# Nanobody substitutions against a Streptomyces SDR oxidoreductase

Target, an SDR family NAD(P)-dependent oxidoreductase from Streptomyces: MTPQAGRSAPGAQESATLRGKVAIVTGGASGLGRATALALAEAGAEVVVADLDAEGGREVADIVGGHFRACDVSDLDANRALVDYAVERCGGVDIAFLNAGVATGCGVGDDFDLARYRRAMGANLDGVVFGTHAVLPALRARGGGSIVATASLAGLASVPLDPLYGANKHAVVGLARSLGPALAPDGIRFNAVCPGFAESRIIDPLRGMLSEQGTPVIPAEVVADTVLRIVTGDGAGECWLIQAGRAPEPFRFRNVPAPGRPAYS

Starting nanobody (VHH): QVQLQESGGGLVQPGGSLRLSCAASGTTFSYWALGWYRQAPGKERELVASIDLFAETYYAESVEGRFTISRDNVKNTLYLQMNSLKPEDTAMYYCRDYFGESWGQGTQVTVSS

This is the structural model for those sequences.
């Protein structure tokens, strides 16, 4: 069985831009991760799909002619094992899409729940930190590479009704903005995507309401195409806003003024 | 599973006001989207109002300007303030957490003609 044989050539719209590249996709069994694994493979990348959902993850890996590794992204050793697996099976890593995430399930008031808080922070924030930490040696061995993390519109806007989700997604935005310049000397680009309501496991419970109110959901393929654009481009430290019906674009952050000092003439 | 309990319904005159409440118990709400639905006798359930995690709201055209959805983050309680009530607003009102697959028992609103 050689599921990769038909994927040595580039897809019609992507050409061979990622031929010879190896990509890890966390949260790759469904939603944005699945769509991104498909897009990367069509562009010629060898894809390692990582997820806790082994059945869904293996299915995606088979479709893309890639590989599957079960991985709890909130566990540092699991992230190390994932990268070791990719190096062993594929010879290295060039791209990491750190996309696994979960809804918070609690607030900060009467509805606070420590275990749910820690689970959400573990997946949504620690998964990015640990995934980045684990993958950096492999990217350096390749002479550089690209990391894209899934943040959210909730990482850019106030989130009054789920402030803990807002907090962890703002932290991912902060990581991208800091690690972009920090990793640039190694030839490693770090960027984030900040989608609104996009097709994903985390949005699935909302689909009924959104449909009934006529609110469009962002197709997962739009997010995937944006990730492909980021990994084939040259930006670093960018956080790409993705909204239904609008062209994806880097979000513009206001400059922080320098400390006050006497005026010059 | 989320256990939902609606309250605040009753009999009211046209032009009157009511405030509905929905409390979740036993488990945590989805904090991402909550809604109010209503069902008049012989009709399908319809979405009346919703609110998402960004505090963005939606209202059905028939109630816009008269109804206000809100949520108390600390008390984890969803509200529907209903003003300028009309006989057409007579229905059983239900709240919904979009992770839940069940409906509560609802609260009856009756606007006398």

Numbering is sequential along each chain, not an antibody scheme. The site on the target includes a loop stretch from Ala103 to Asp111, another from Ser158 to Asp162, nearby Leu153, Ala154, Tyr165 and Phe197, and helical residues from Ile202 to Gln213.

All structures and binding outcomes here are computational estimates, and none has been measured. Each candidate carries substitutions in the nanobody and is compared with the baseline, the best design so far.

## CDR2 and its neighbouring loops

The first candidate combines D52N and Y58F in CDR2, where Asp52 rests against target Phe197 and Tyr58 against target Gln213. The pair is predicted to leave the binder better able to bind, and becomes the baseline. Both contacts persist, while binder Arg71 gains a salt bridge to target Asp111. Shedding a charge beside an aromatic ring may help, though neither substitution is isolated.

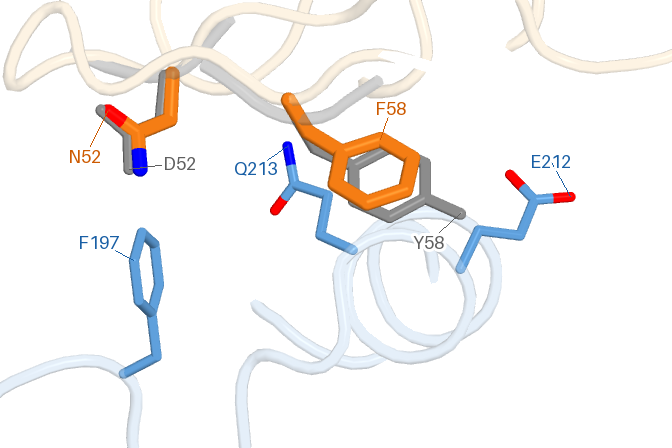
D52N and Y58F near target Phe197, Glu212 and Gln213, with old side chains gray, new ones orange and target residues blue. Here and below, any dashes link polar atoms that lie close in one sampled model; the text goes by what most predictions agree on, which may be fewer bonds.

Y31F and Y98S alter CDR1 and CDR3. Tyr31 lies across target Gly105, Cys106, Leu161 and Asp162 and hydrogen-bonds to Asp111 and the Gly107 backbone; Tyr98 meets target Met209. Following these substitutions, predicted binding is reduced, and the baseline stays. Phe31 retains only Leu161, and Ser98 touches target Leu206 instead. Losing the hydroxyl that probably anchors Tyr31 could contribute, as could shrinking residue 98.

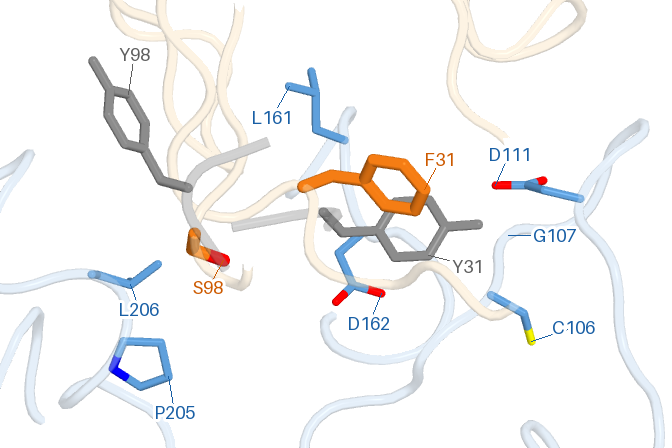
Y31F and Y98S with target Gly107, Asp111, Leu161, Asp162 and Leu206.

Next come S50N, F99W and G100E. Ser50 touches target Met209 and hydrogen-bonds to Gln213, Phe99 grazes target Ile202, and Gly100 has no lasting partner. The computed verdict is an improved binder, and all three carry forward. Asn50 adds a hydrogen bond to target Glu212, Trp99 spreads over target Ala103, Ile202, Pro205 and Leu206, and Glu100 stays unengaged. The amide's reach and the larger ring's nonpolar coverage are both plausible contributors.

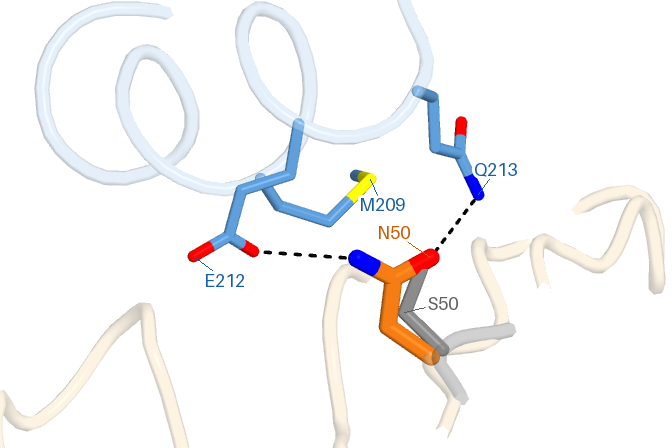
S50N beside target Met209, Glu212 and Gln213.

## Around the target's Val159–Asp162 loop

N50Y replaces the amide bonded to target Glu212 and Gln213. It comes with L53V, where Leu53 nestles against target Val159 and Phe197 and shares a backbone hydrogen bond with Leu161. The pair is expected to make a far looser binder and is dropped. No reliable bound arrangement emerges, so crowding by tyrosine and lost reach with valine remain guesses.

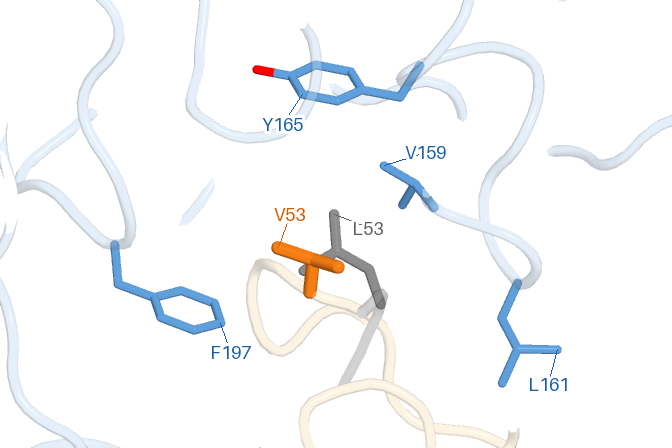
L53V among target Val159, Leu161, Tyr165 and Phe197.

L53R changes the same leucine, alongside T57A at a threonine that only brushes target Gln213. This variant is predicted to be much less able to bind and is set aside. Its placement is too uncertain to assign contacts, but a charged arginine would plausibly suit the nonpolar Val159 and Phe197 surface poorly.

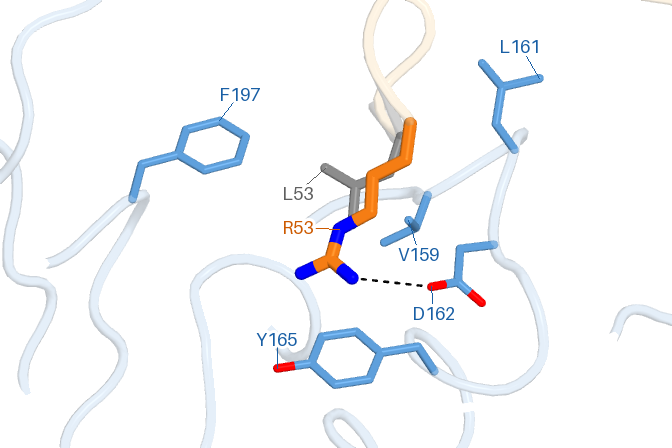
L53R with target Val159, Leu161, Asp162 and Phe197.

Y31L, F54S and T57S arrive together. Tyr31 bonds to target Gly107 and Asp111, Phe54 sits among target Leu153, Ala154, Ala157, Val159 and Phe197, and Thr57 skims target Gln213. Predicted binding falls sharply, leaving the baseline unchanged. The model settles on no dependable complex. Leucine cannot form side-chain hydrogen bonds and serine offers little nonpolar surface, so either could be responsible.

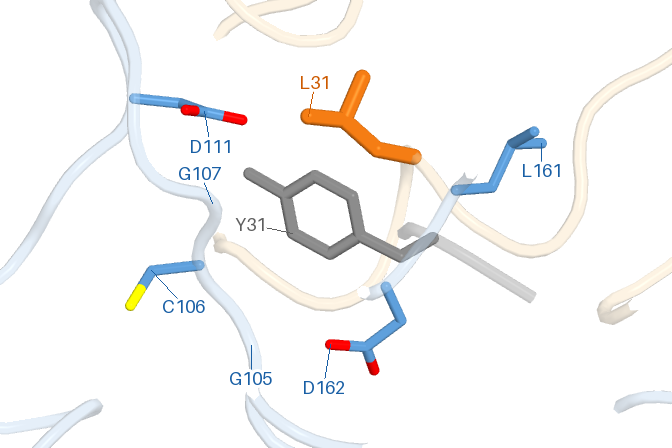
Y31L, superimposed on the earlier design's pose, near target Cys106, Gly107, Asp111 and Asp162.

Y31R, N50S and L53N change the tyrosine bonded to target Asp111, the amide at target Glu212 and Gln213, and the leucine against target Val159 and Phe197. The computed verdict is a severely impaired binder, which is not kept. Arg31 forms a salt bridge with Asp111, but Ser50 disengages, Asn53 loses Phe197, and binder Trp32 loses target Asp162 and Tyr165. The salt bridge apparently cannot offset these losses.

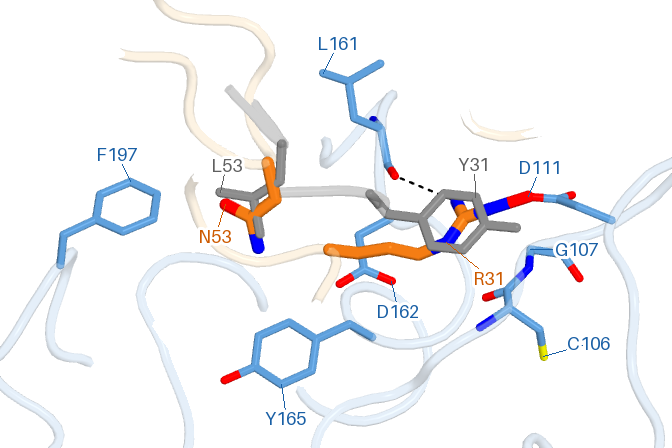
Y31R and L53N with target Asp111, Leu161, Asp162 and Phe197.

## The Met209 helix and the Leu153 patch

F29L and A33G both lie in CDR1. Phe29 makes no persistent target contact, and Ala33 leans on target Met209. Together they are predicted to give a tighter binder, the new baseline. Leu29 is also unengaged, Gly33 only skims target Leu206 and Met209, and a few contacts elsewhere disappear. The contacts do not explain the gain; a subtle change in loop fit is possible.

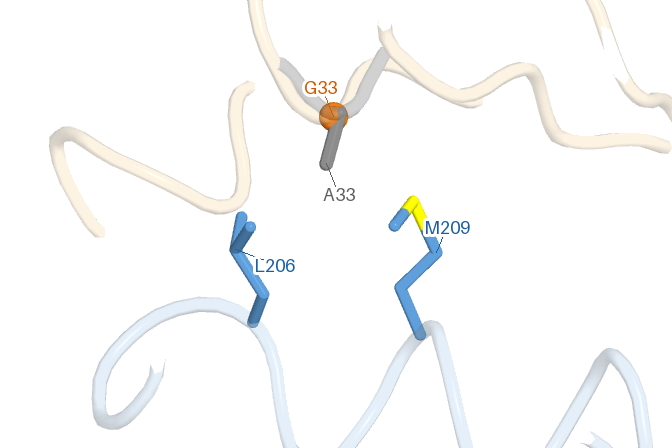
A33G beside target Leu206 and Met209.

F54N and F58N replace rings lying against target Leu153, Ala154, Val159 and Phe197, and against target Glu212 and Gln213, respectively. The variant is expected to bind far less well and is discarded. Asn58 hydrogen-bonds to the Glu212 backbone, but Asn54 merely brushes target Ser158, Val159 and Pro160. Leaving the hydrophobic patch uncovered is a likely cost.

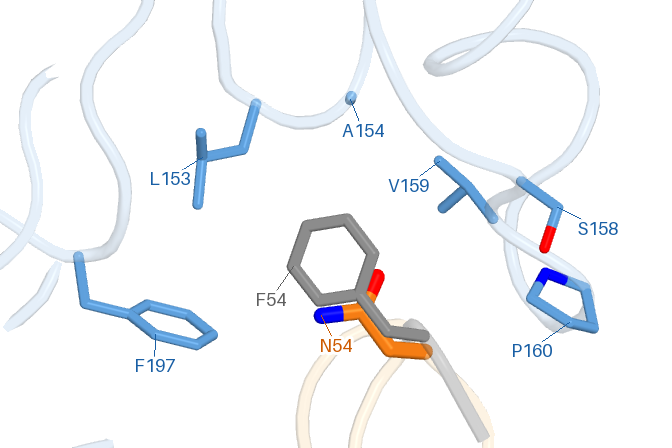
F54N near target Leu153, Ala154, Val159, Pro160 and Phe197.

N50S returns, now with T57L. Asn50 bonds to target Glu212 and Gln213, which Thr57 hardly reaches. Following the change, modelled binding is weaker, and the baseline holds. Ser50 keeps Met209 and Gln213 but loses Glu212, Leu57 finds no partner, and binder Asn52 and Glu56 lose their hydrogen bonds to Gln213. This suggests that Asn50 supports a wider polar network, although T57L may contribute.

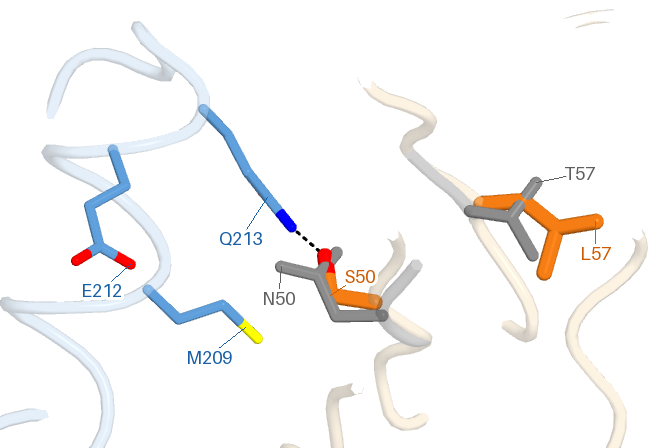
N50S and T57L near target Met209, Glu212 and Gln213.

G33T adds a side chain where glycine skims target Leu206 and Met209, and F54Y adds a hydroxyl to the ring in the Leu153 patch. The predicted verdict is a greatly impaired binder, so neither is retained. Thr33 contacts Leu206, and Tyr54 bonds to the target Ala154 backbone but loses Phe197. Binder Tyr37 and Asn50 both lose their bonds to target Glu212, suggesting that added bulk shifts the binder.

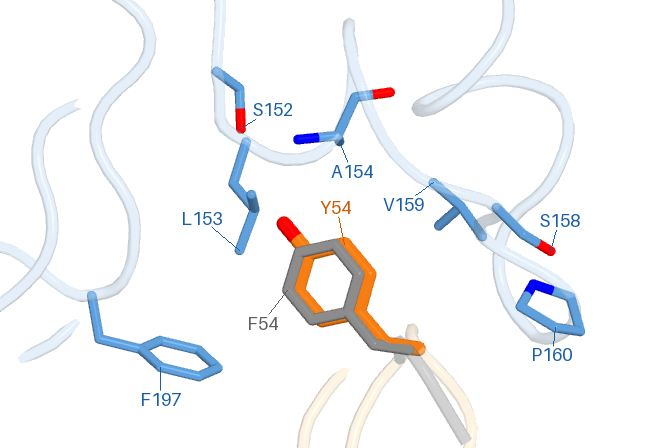
F54Y among target Leu153, Ala154, Val159 and Phe197.

## CDR contacts across the site

Y31Q replaces the tyrosine bonded to target Gly107 and Asp111, and F58L the ring against target Glu212 and Gln213. The result is predicted to be neither tighter nor looser, and the baseline stays. Gln31 hydrogen-bonds to target Asp162 and the backbones of Gly105, Cys106 and Leu161, while Leu58 keeps the ring's partners. A different polar network can apparently stand in for tyrosine's.

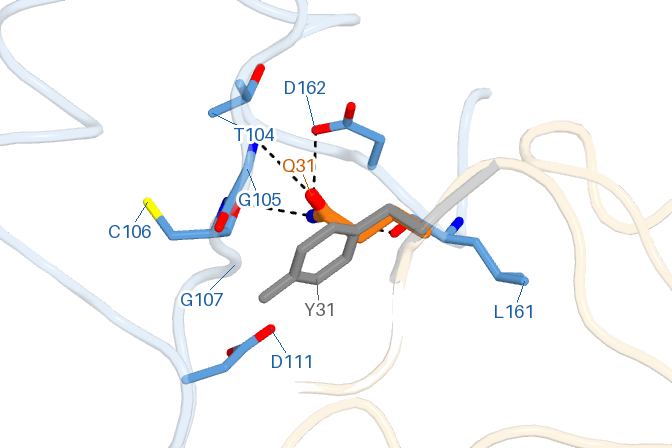
Y31Q with target Gly105, Cys106, Asp111, Leu161 and Asp162.

N50H and A55Y change the amide at target Glu212 and Gln213 and the alanine touching target Pro160. This variant is expected to be far less able to bind and is dropped. Tyr55 reaches Pro160 and Leu161. His50 touches Met209 and Gln213 without hydrogen bonding, and binder Asn52 and Glu56 lose their Gln213 bonds. Disruption of that network probably contributes.

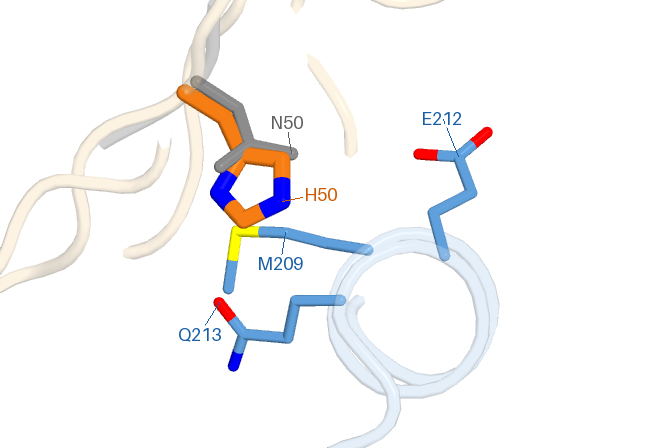
N50H beside target Met209, Glu212 and Gln213.

L53N reappears with Y98D. Leu53 covers target Val159 and Phe197, while Tyr98 touches target Met209 and now hydrogen-bonds to Glu212. Predicted binding drops steeply, and the baseline is kept. No trustworthy complex is obtained. Asn53 would offer less nonpolar surface, and Asp98 could repel Glu212, but both explanations are conjecture.

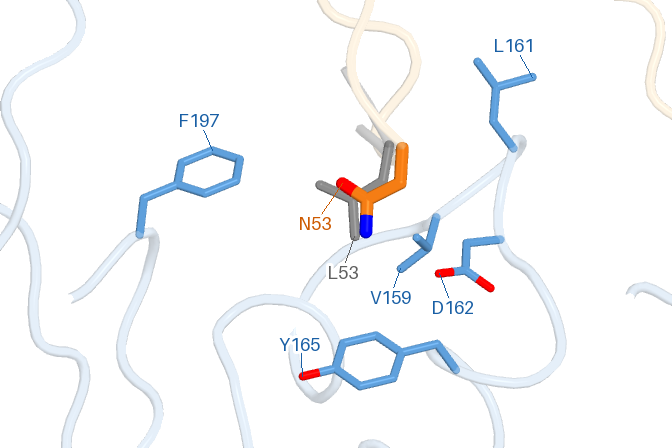
L53N with target Val159, Leu161, Asp162 and Phe197.

G33S, L34Y and F58I alter two CDR1 residues that graze target Met209, and the ring against target Glu212 and Gln213. The computed verdict is a much poorer binder, which is not adopted. Ser33 contacts Met209, Tyr34 brushes target Leu161, and Ile58 keeps only Gln213. These modest changes do not explain so large a drop; the bulkier Tyr34 might disturb the nanobody's own core.

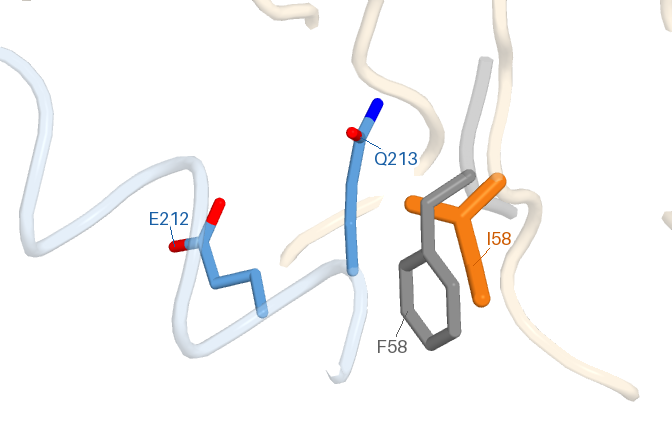
F58I beside target Glu212 and Gln213.

## The resulting interface

The best design overall carries F29L, A33G, S50N, D52N, Y58F, F99W and G100E. It is predicted to bind far better than the starting nanobody, with a confidently modelled interface.

Final sequence: QVQLQESGGGLVQPGGSLRLSCAASGTTLSYWGLGWYRQAPGKERELVANINLFAETFYAESVEGRFTISRDNVKNTLYLQMNSLKPEDTAMYYCRDYWEESWGQGTQVTVSS

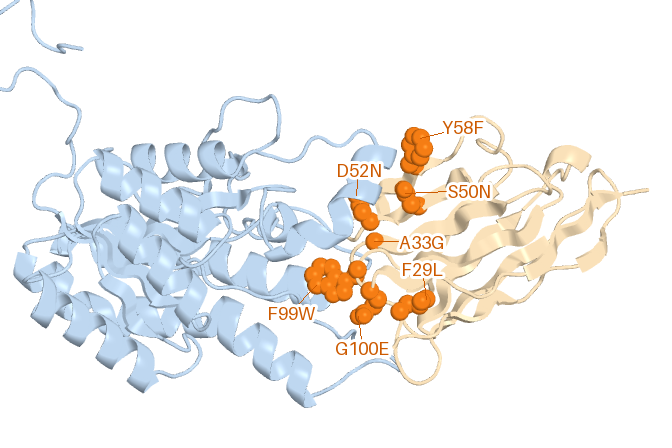
The whole final complex, with the target pale blue, the binder pale orange and side chains that differ from the start as orange spheres.

## What the target asks of a binder

The predictions favor nonpolar side chains on the target's hydrophobic surfaces. Binder Leu53 and Phe54 cover the patch around Leu153, Val159 and Phe197, and every candidate altering either is predicted to bind far worse. Binder Trp32 and Trp99 cover target Ala103, Ile202 and Leu206.

Polar surfaces call for well-placed hydrogen bonds. Binder position 31 suits tyrosine, or apparently glutamine, between the target's loops. Asn50 and Asn52 engage target Gln213, while Asn50, Tyr37 and Tyr98 engage Glu212. Position 58 accommodates phenylalanine or leucine, and glycine is favored at 33.

The predictions argue against polar or smaller replacements at 53 and 54, purely nonpolar residues at 31, rings at 50, and small or acidic residues at 98. Because substitutions always come in groups here, each of these preferences remains an inference.